# Reading the interface between a minibinder and a VOC family protein

The surface that the binder covers is made of two helices and their neighbouring loops, where nonpolar side chains lie beside acidic and basic ones. It belongs to the target, a VOC family protein from Verrucomicrobiae, and the sequence shown may be a single domain of that protein.

Target sequence: MSPRPNLTVLRCTDIDVSAAFYRLLGLEFENHRHGTGPDHYAASDRTWTFELYPASAKFPVSQSTRIGFAVDSCDEIAERLQAAGFSLDADPADSPWGRRAVAIDPDGHRVELSSVIST

The binder is a helical miniprotein of 65 residues.

Starting sequence: NLSYKSIQKAYKNKKLSLFAIAYGIKAESKGKMSKEELVKEFLKIVEKRKAEPETAKLLIKFLLQ

The two are predicted to dock like this:
Amino acid sequence: MSPRPNLTVLRCTDIDVSAAFYRLLGLEFENHRHGTGPDHYAASDRTWTFELYPASAKFPVSQSTRIGFAVDSCDEIAERLQAAGFSLDADPADSPWGRRAVAIDPDGHRVELSSVIST
Amino acid sequence: NLSYKSIQKAYKNKKLSLFAIAYGIKAESKGKMSKEELVKEFLKIVEKRKAEPETAKLLIKFLLQ
Repeated sequence: MSPRPNLTVLRCTDIDVSAAFYRLLGLEFENHRHGTGPDHYAASDRTWTFELYPASAKFPVSQSTRIGFAVDSCDEIAERLQAAGFSLDADPADSPWGRRAVAIDPDGHRVELSSVIST
Repeated sequence: NLSYKSIQKAYKNKKLSLFAIAYGIKAESKGKMSKEELVKEFLKIVEKRKAEPETAKLLIKFLLQ
């Protein structure tokens, strides 16, 4: 079996605002706090876990991170994100790889959204 | 009517993060939570963040509509 990505962790300046951003993408989070560890959000499916942890001096926000999501409609998600006050880096447009948009998460991470081209 | 655009217009920059939080909770529920349950979840975050009461009241109305 070939290895595949199964965990992503982001360090966020404000995990509640980051959770809001990714909830609008369609993710469902559980808010976790275990033992002495920090409060964080986790979204999982059978194949992948996506977590939002608070940034700190020891674990700062990463620079230049880009994350991609395959979604049902990048147009609808882009509209929801803008209505919530988030910004896009690229508006929805057709491409050789499908319909594509790029959003900017609360910490400046580029979030690439791809969906099938509708007719 | 309390549309997303009217809320944005009323609450520029400083209050948009609390609006995004409320909107995210509503979107995540996908109709599975009652309006009262949505407000209950939102109020937990309002209390944790010490959010401004007037902003919270407006966003509760958004969640109940």

All structures and outcomes here are computational predictions, and none comes from an experiment.

At the start, the binder's second helix lays Phe19, Ala20 and Tyr23 over a patch that includes target Leu24, Ala84 and Phe86. At the end of this helix, binder Glu28 meets target Arg23, Glu28 and Phe29. The third helix brings Lys48 and Arg49 to target Asp14, Asp16 and Asp39, while the first rests Tyr4 and Gln8 against target Ala83. Each trial changes the binder and is compared with the running best, which at first is the starting design.

## The second helix and target Arg23

Trial 1 makes Ala20→Val/Glu28→Gln, and the design is predicted to bind more tightly. Valine keeps alanine's contact with target Phe86 and also reaches target Ala20, a suitably nonpolar partner. Glutamine replaces the salt bridge to target Arg23 with a hydrogen bond, still lying against target Arg23 and Glu28 and bonding to the backbone of Phe29. A neutral amide may suit a site flanked by both charges, although neither change is tested alone. The binder also shifts, losing the contact of its Phe19 with target Ala84 and the salt bridge from its Lys30 to target Glu28. Both changes are carried forward.

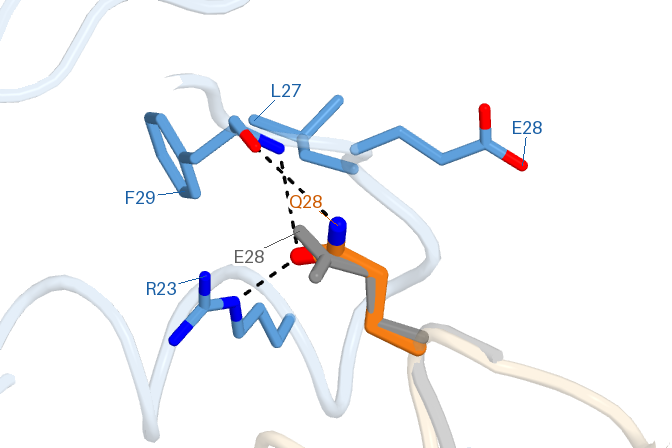
Binder Glu28→Gln beside target Arg23, Leu27, Glu28 and Phe29, with the old side chain gray, the new one orange and the target's residues blue. Here and below, any dashes link polar atoms that lie close in one sampled model; the text follows the consensus of the predictions, so the two can differ.

Trial 2, Gln28→Glu/Glu41→Trp, scores far below the running best. Glutamate recovers the salt bridge to target Arg23, but the hydrogen bond to the target's Phe29 backbone is gone. On the third helix, tryptophan presses against the same arginine, which binder Glu41 only grazes. Either the added bulk or the return of negative charge beside target Glu28 could be responsible, and neither change is kept.

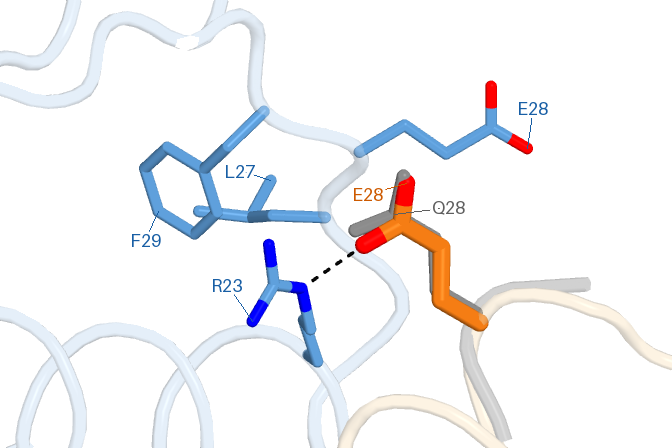
Binder Gln28→Glu with target Arg23, Leu27, Glu28 and Phe29.

## The aspartate cluster and the surface around Arg23

In trial 3, Gly24→Val/Arg49→Ala, predicted affinity decreases sharply. Binder Gly24, in the second helix, lightly touches target Ala20, Arg23 and Leu24, while Arg49 forms salt bridges with target Asp14 and Asp16. The variant cannot be placed reliably on the target, so any explanation rests on the old contacts. Valine may crowd a close approach, and alanine has no charge to offer the aspartates.

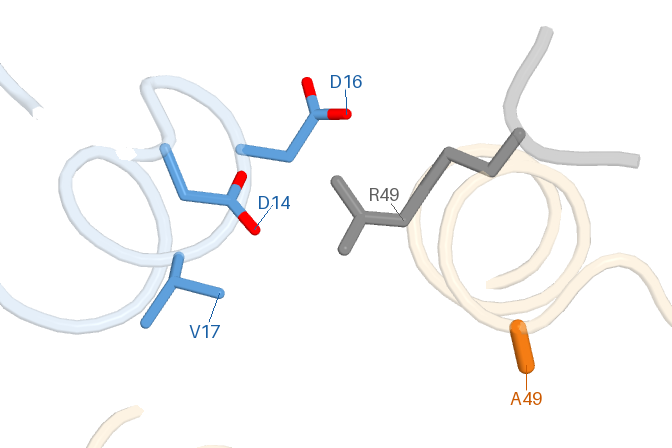
Binder Arg49→Ala, overlaid on the earlier design's pose, with target Asp14, Asp16 and Val17.

Trial 4 combines Gln28→Thr/Arg49→Phe and is predicted to impair binding severely. No dependable binding geometry emerges. Threonine is probably too short to reproduce glutamine's hydrogen bonds to target Arg23 and Phe29, and phenylalanine puts an uncharged ring where arginine pairs with carboxylates.

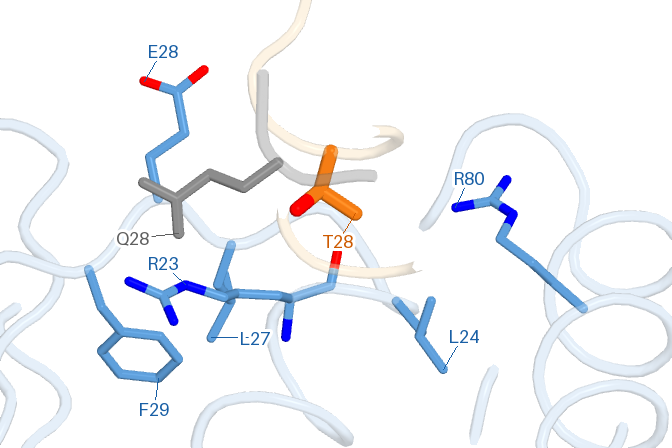
Binder Gln28→Thr, overlaid on the earlier design's pose, with target Arg23, Leu24, Leu27, Glu28, Phe29 and Arg80.

Trial 5 makes Gln28→Val alone, and the design is predicted to bind much more weakly. Its position on the target is uncertain. Valine's short, branched side chain cannot hydrogen-bond to target Arg23 or the Phe29 backbone, which suggests that glutamine's reach and polar tip matter here.

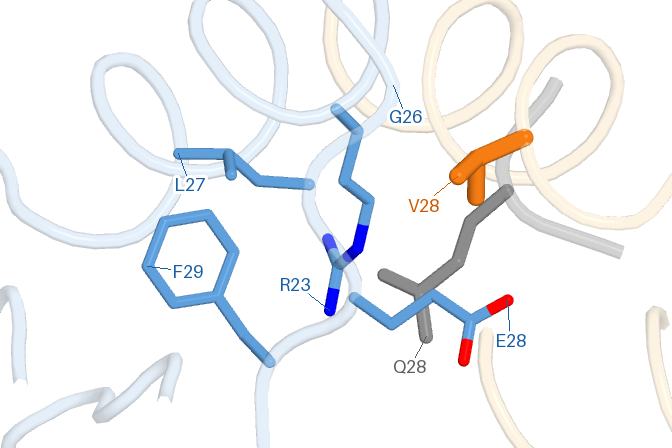
Binder Gln28→Val near target Arg23, Gly26, Leu27, Glu28 and Phe29.

Trial 6, Ile21→Leu/Lys48→Phe, brings a large decrease in predicted affinity. In the running best, Ile21 of the second helix lies against target Asp16 and Val17, and Lys48 bridges target Asp16 and Asp39. The variant has no trustworthy placement. Losing lysine's charge is a plausible cause, but leucine's different branching may contribute.

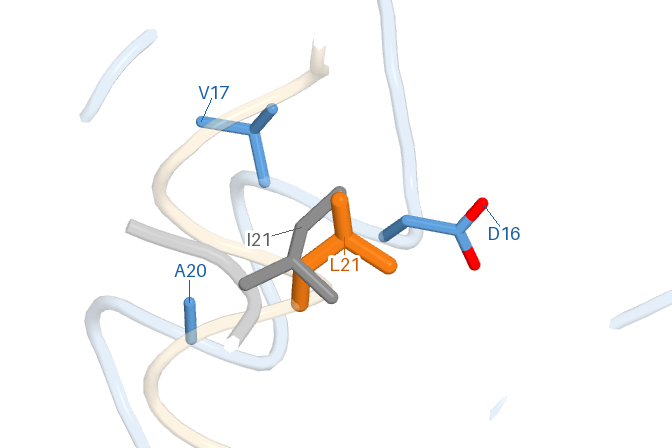
Binder Ile21→Leu, superimposed on the earlier design's pose, with target Asp16, Val17 and Ala20.

With Gly24→His/Lys32→Phe, trial 7 scores far below the running best. The new contacts cannot be read with confidence. Histidine needs room for a ring where glycine has only a hydrogen, and phenylalanine removes a positive charge from a binder loop that brushes target Glu28. Their effects cannot be separated here.

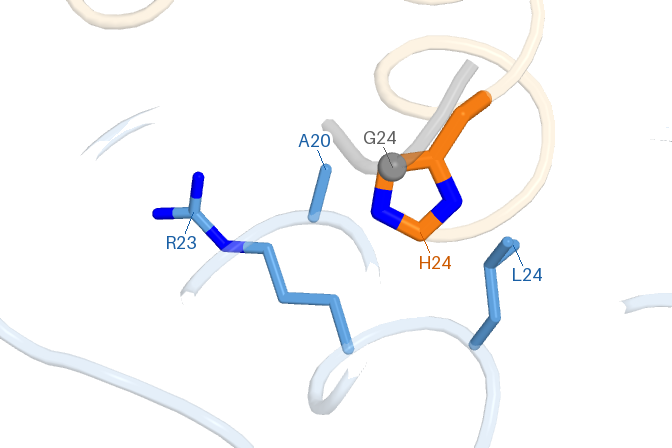
Binder Gly24→His, superimposed on the earlier design's pose, with target Ala20, Arg23 and Leu24.

Trial 8, Glu41→Lys, is predicted to impair binding. The original glutamate makes only marginal contact with target Arg23, but lysine brings a positive charge close to that arginine, and the binder shifts. Repulsion is the likely reason: charges act over a distance, so even a peripheral residue can matter.

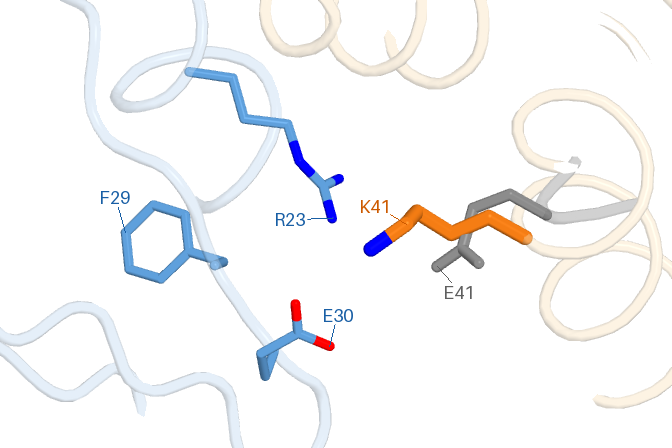
Binder Glu41→Lys with target Arg23, Phe29 and Glu30.

Trial 9 makes Gly24→Tyr, and predicted affinity decreases steeply. Glycine's light contact with target Ala20, Arg23 and Leu24 gives way to a complex with no well-defined arrangement. The two helices probably pass too closely to admit a large side chain, a reading that also fits the valine and histidine variants.

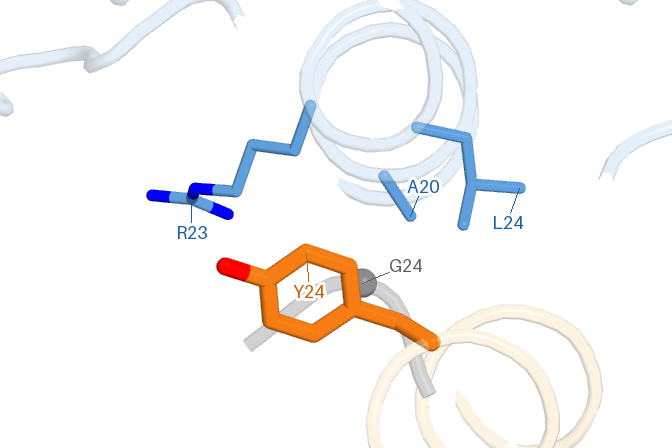
Binder Gly24→Tyr opposite target Ala20, Arg23 and Leu24.

In trial 10, the Arg49→Asn variant is predicted to bind far more weakly. It finds no reliable seat on the target. Asparagine is polar, but it lacks the length and charge with which arginine engages target Asp14 and Asp16. Together with the alanine and phenylalanine variants, this suggests a need for the salt bridges. The trial 1 design remains the running best.

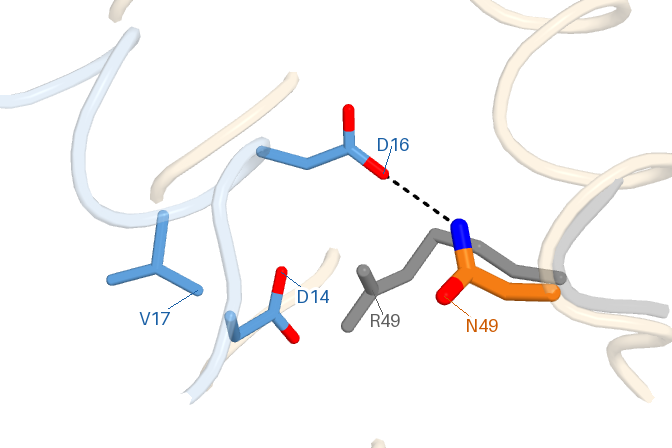
Binder Arg49→Asn with target Asp14, Asp16 and Val17.

## The nonpolar patch around Ala84 and Phe86

Trial 11, Leu16→Phe/Leu59→Gly, is predicted to improve binding. Neither leucine touches the target consistently. The new phenylalanine, on the second helix, rests on target Gly85, whose lack of a side chain leaves the backbone accessible to a flat ring. Binder Gly59, in the fourth helix, makes no steady contact either. The binder shifts, and its Lys30 regains the salt bridge to target Glu28. The gain could come from the ring or from the repositioning, so neither change takes sole credit. Both are carried forward.

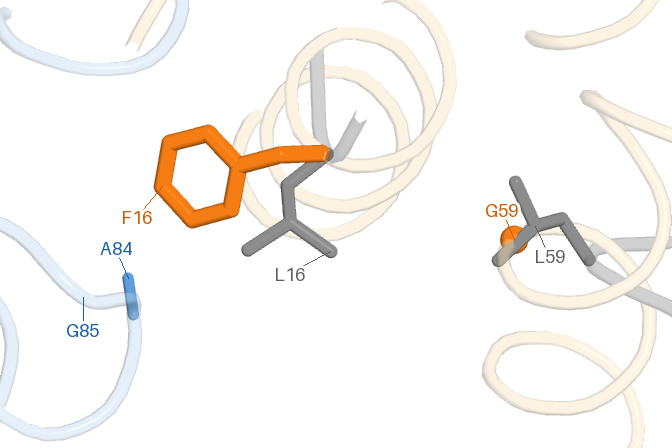
Binder Leu16→Phe/Leu59→Gly, shown with target Ala84 and Gly85.

Trial 12 makes Tyr23→Val, and predicted affinity increases. Tyrosine sits against target Leu24 and Ala84, whereas valine scarcely reaches them, and binder Phe16 also loses its contact with target Gly85. These reduced contacts do not explain the gain. Val23 joins the running best.

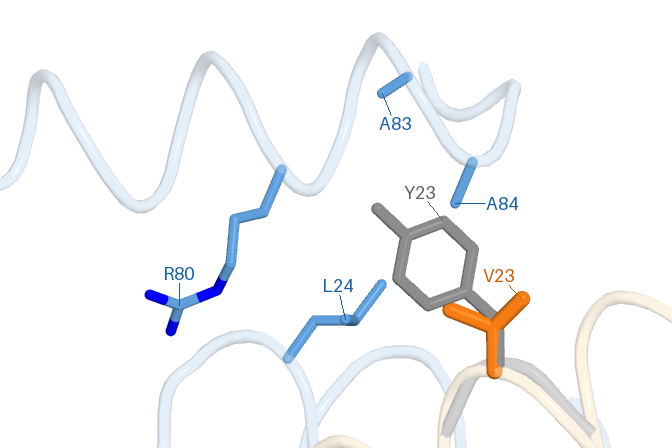
Binder Tyr23→Val with target Leu24, Arg80, Ala83 and Ala84.

Trial 13, Val20→Ala/Gln28→Lys, scores far below that design. How the variant would sit is unclear. Alanine offers target Phe86 less nonpolar surface than valine, and lysine replaces the hydrogen-bonding amide with a positive charge that could repel target Arg23. Either may contribute.

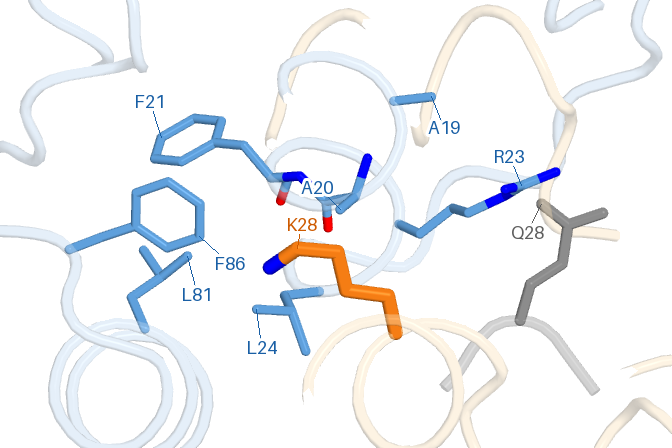
Binder Gln28→Lys, overlaid on the earlier design's pose, with target residues including Ala20, Arg23, Leu24 and Phe86.

In trial 14, Leu2→Tyr/Val20→Phe, the design is predicted to bind more weakly. Near the binder's N terminus, Leu2 skims target Gly85 and Ser87, whereas Tyr2 makes a backbone hydrogen bond with Ser87. Phe20 extends valine's contact with target Phe86 to Val17, Ala20, Phe21, Leu24 and Ala84. Binder Ile7 and Tyr11 also gain contacts with target Phe86 and Pro106, respectively. The added contacts do not account for the decline, and they show that touching more of a target need not improve a prediction. Neither change is kept.

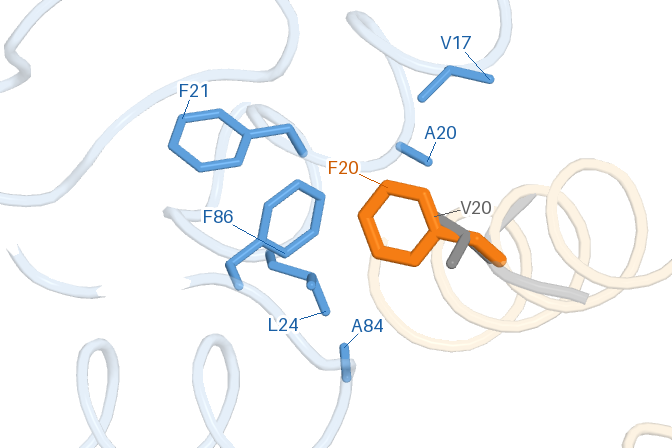
Binder Val20→Phe among target Val17, Ala20, Phe21, Leu24, Ala84 and Phe86.

## Along the target helix from Asp16 to Arg23

Trial 15, Gly24→Ala/Gln28→Glu, is predicted to impair binding greatly. The complex has no convincing geometry. Even a methyl group may be too much where glycine approaches target Ala20 and Arg23. However, glutamate also restores a negative charge beside target Glu28, as in trial 2, so alanine cannot be singled out.

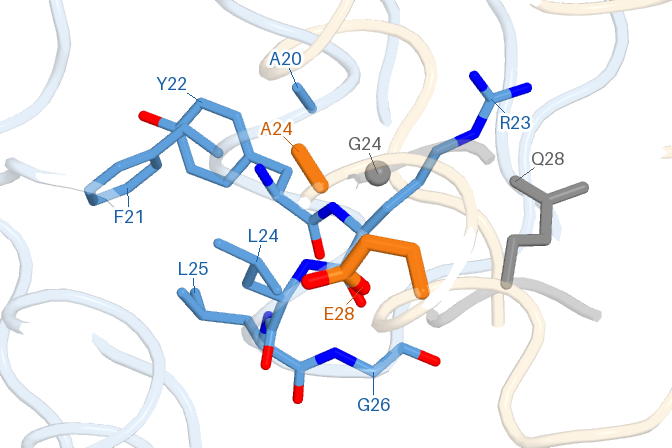
Binder Gly24→Ala/Gln28→Glu, overlaid on the earlier design's pose, with target residues Ala20 through Gly26.

Trial 16 makes Ser17→Met/Ile21→Tyr, and predicted affinity decreases sharply. These positions lie a turn apart on the second helix, where Ser17 just reaches target Val17 and Ile21 fits against target Asp16 and Val17. The variant's placement is unresolved, but enlarging both side chains may hold the helices apart.

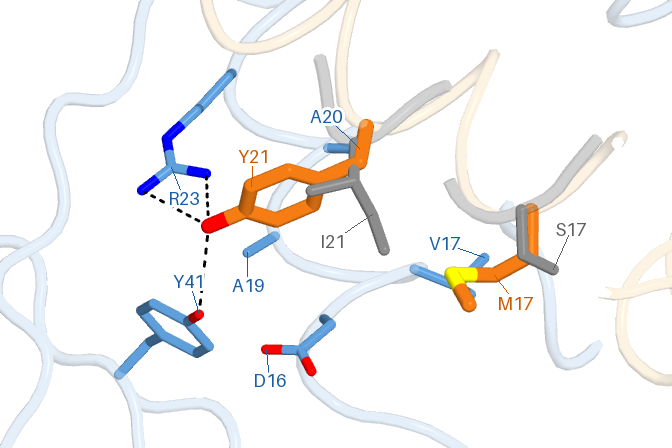
Binder Ser17→Met/Ile21→Tyr with target Asp16, Val17, Ala19, Ala20, Arg23 and Tyr41.

With Tyr11→His/Gln28→Met, the trial 17 design is predicted to bind much more weakly. Tyr11, on the first helix, leans on target Val17 and Phe86, while the smaller histidine only brushes target Thr13, Val17, Pro106 and Asp107. Methionine still lies against target Arg23 but loses glutamine's hydrogen bonds and its contact with target Glu28. Similar length thus fails to preserve the amide's interactions, though either change could drive the outcome.

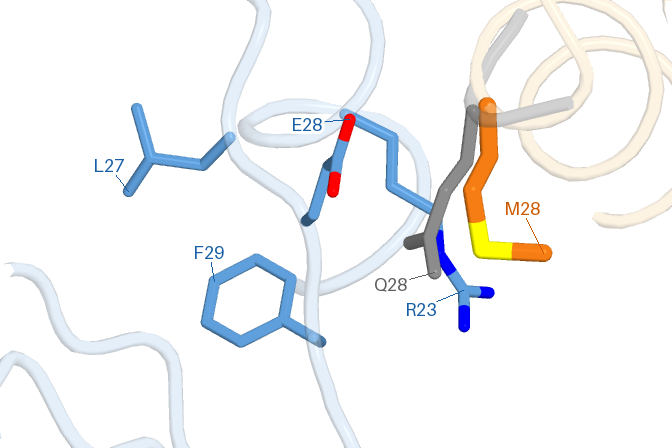
Binder Gln28→Met beside target Arg23, Leu27, Glu28 and Phe29.

Trial 18, Ile25→Asp, scores far below the running best. Isoleucine, on the second helix, hardly contacts target Arg23, and aspartate forms a salt bridge with it. Meanwhile, binder Lys48 loses its bridge to target Asp39. The new ion pair may not repay that loss, the cost of removing water from a carboxylate, or aspartate's low tendency to form helix. The change is not kept.

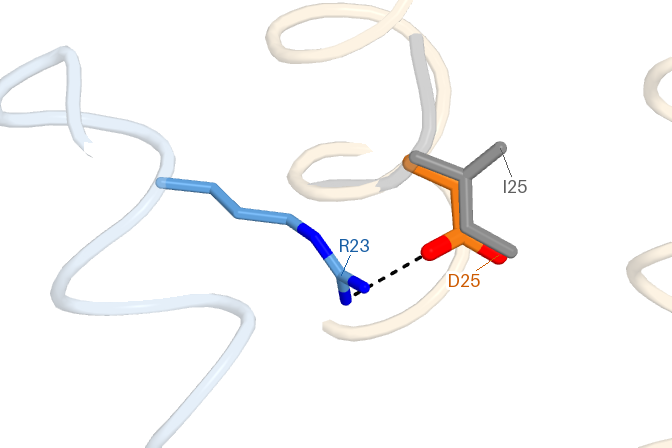
Binder Ile25→Asp with target Arg23.

## The whole interface

The overall best is the trial 12 design, which carries Leu16→Phe/Ala20→Val/Tyr23→Val/Glu28→Gln/Leu59→Gly. It is predicted to bind far more tightly than the start, and its interface is modelled with confidence.

Final sequence: NLSYKSIQKAYKNKKFSLFVIAVGIKAQSKGKMSKEELVKEFLKIVEKRKAEPETAKLGIKFLLQ

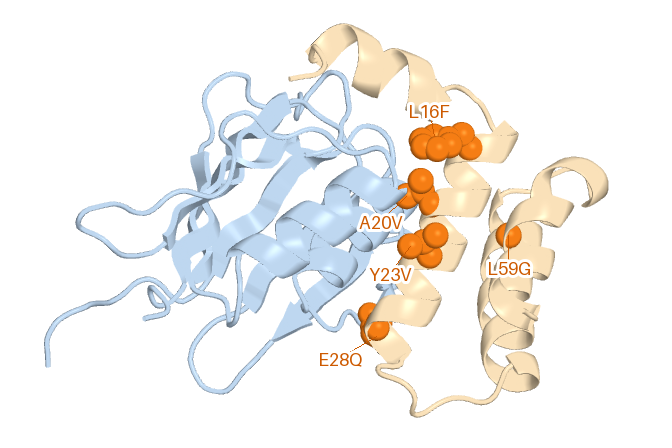
The whole final complex, with the target pale blue, the binder pale orange and the side chains that differ from the start as orange spheres.

The predictions favor a closely fitted second helix with polar anchors on either side. One anchor is a neutral amide, binder Gln28, which hydrogen-bonds to target Arg23 and the Phe29 backbone, with binder Lys30 pairing with target Glu28 nearby. The other is long and positively charged: binder Arg49 and Lys48 meet target Asp14, Asp16 and Asp39, although only Arg49 is tested alone.

Along the second helix, the favored side chains are modest in size, with glycine at binder position 24, valine at 20 and 23, and isoleucine at 21. Binder Ile45 adds contact with target Asp16. The first helix completes the interface, placing Tyr11 on target Val17 and Phe86 and Ile7 on target Ser87, while its Tyr4 and Gln8 hydrogen-bond to the backbone of target Asp107 and Pro106.

The predictions disfavor bulk at binder position 24, loss of the amide at 28 or the arginine at 49, lysine at 41 and aspartate at 25. On the weaker evidence of paired changes, they also favor keeping aromatic rings out of positions 20, 21 and 48.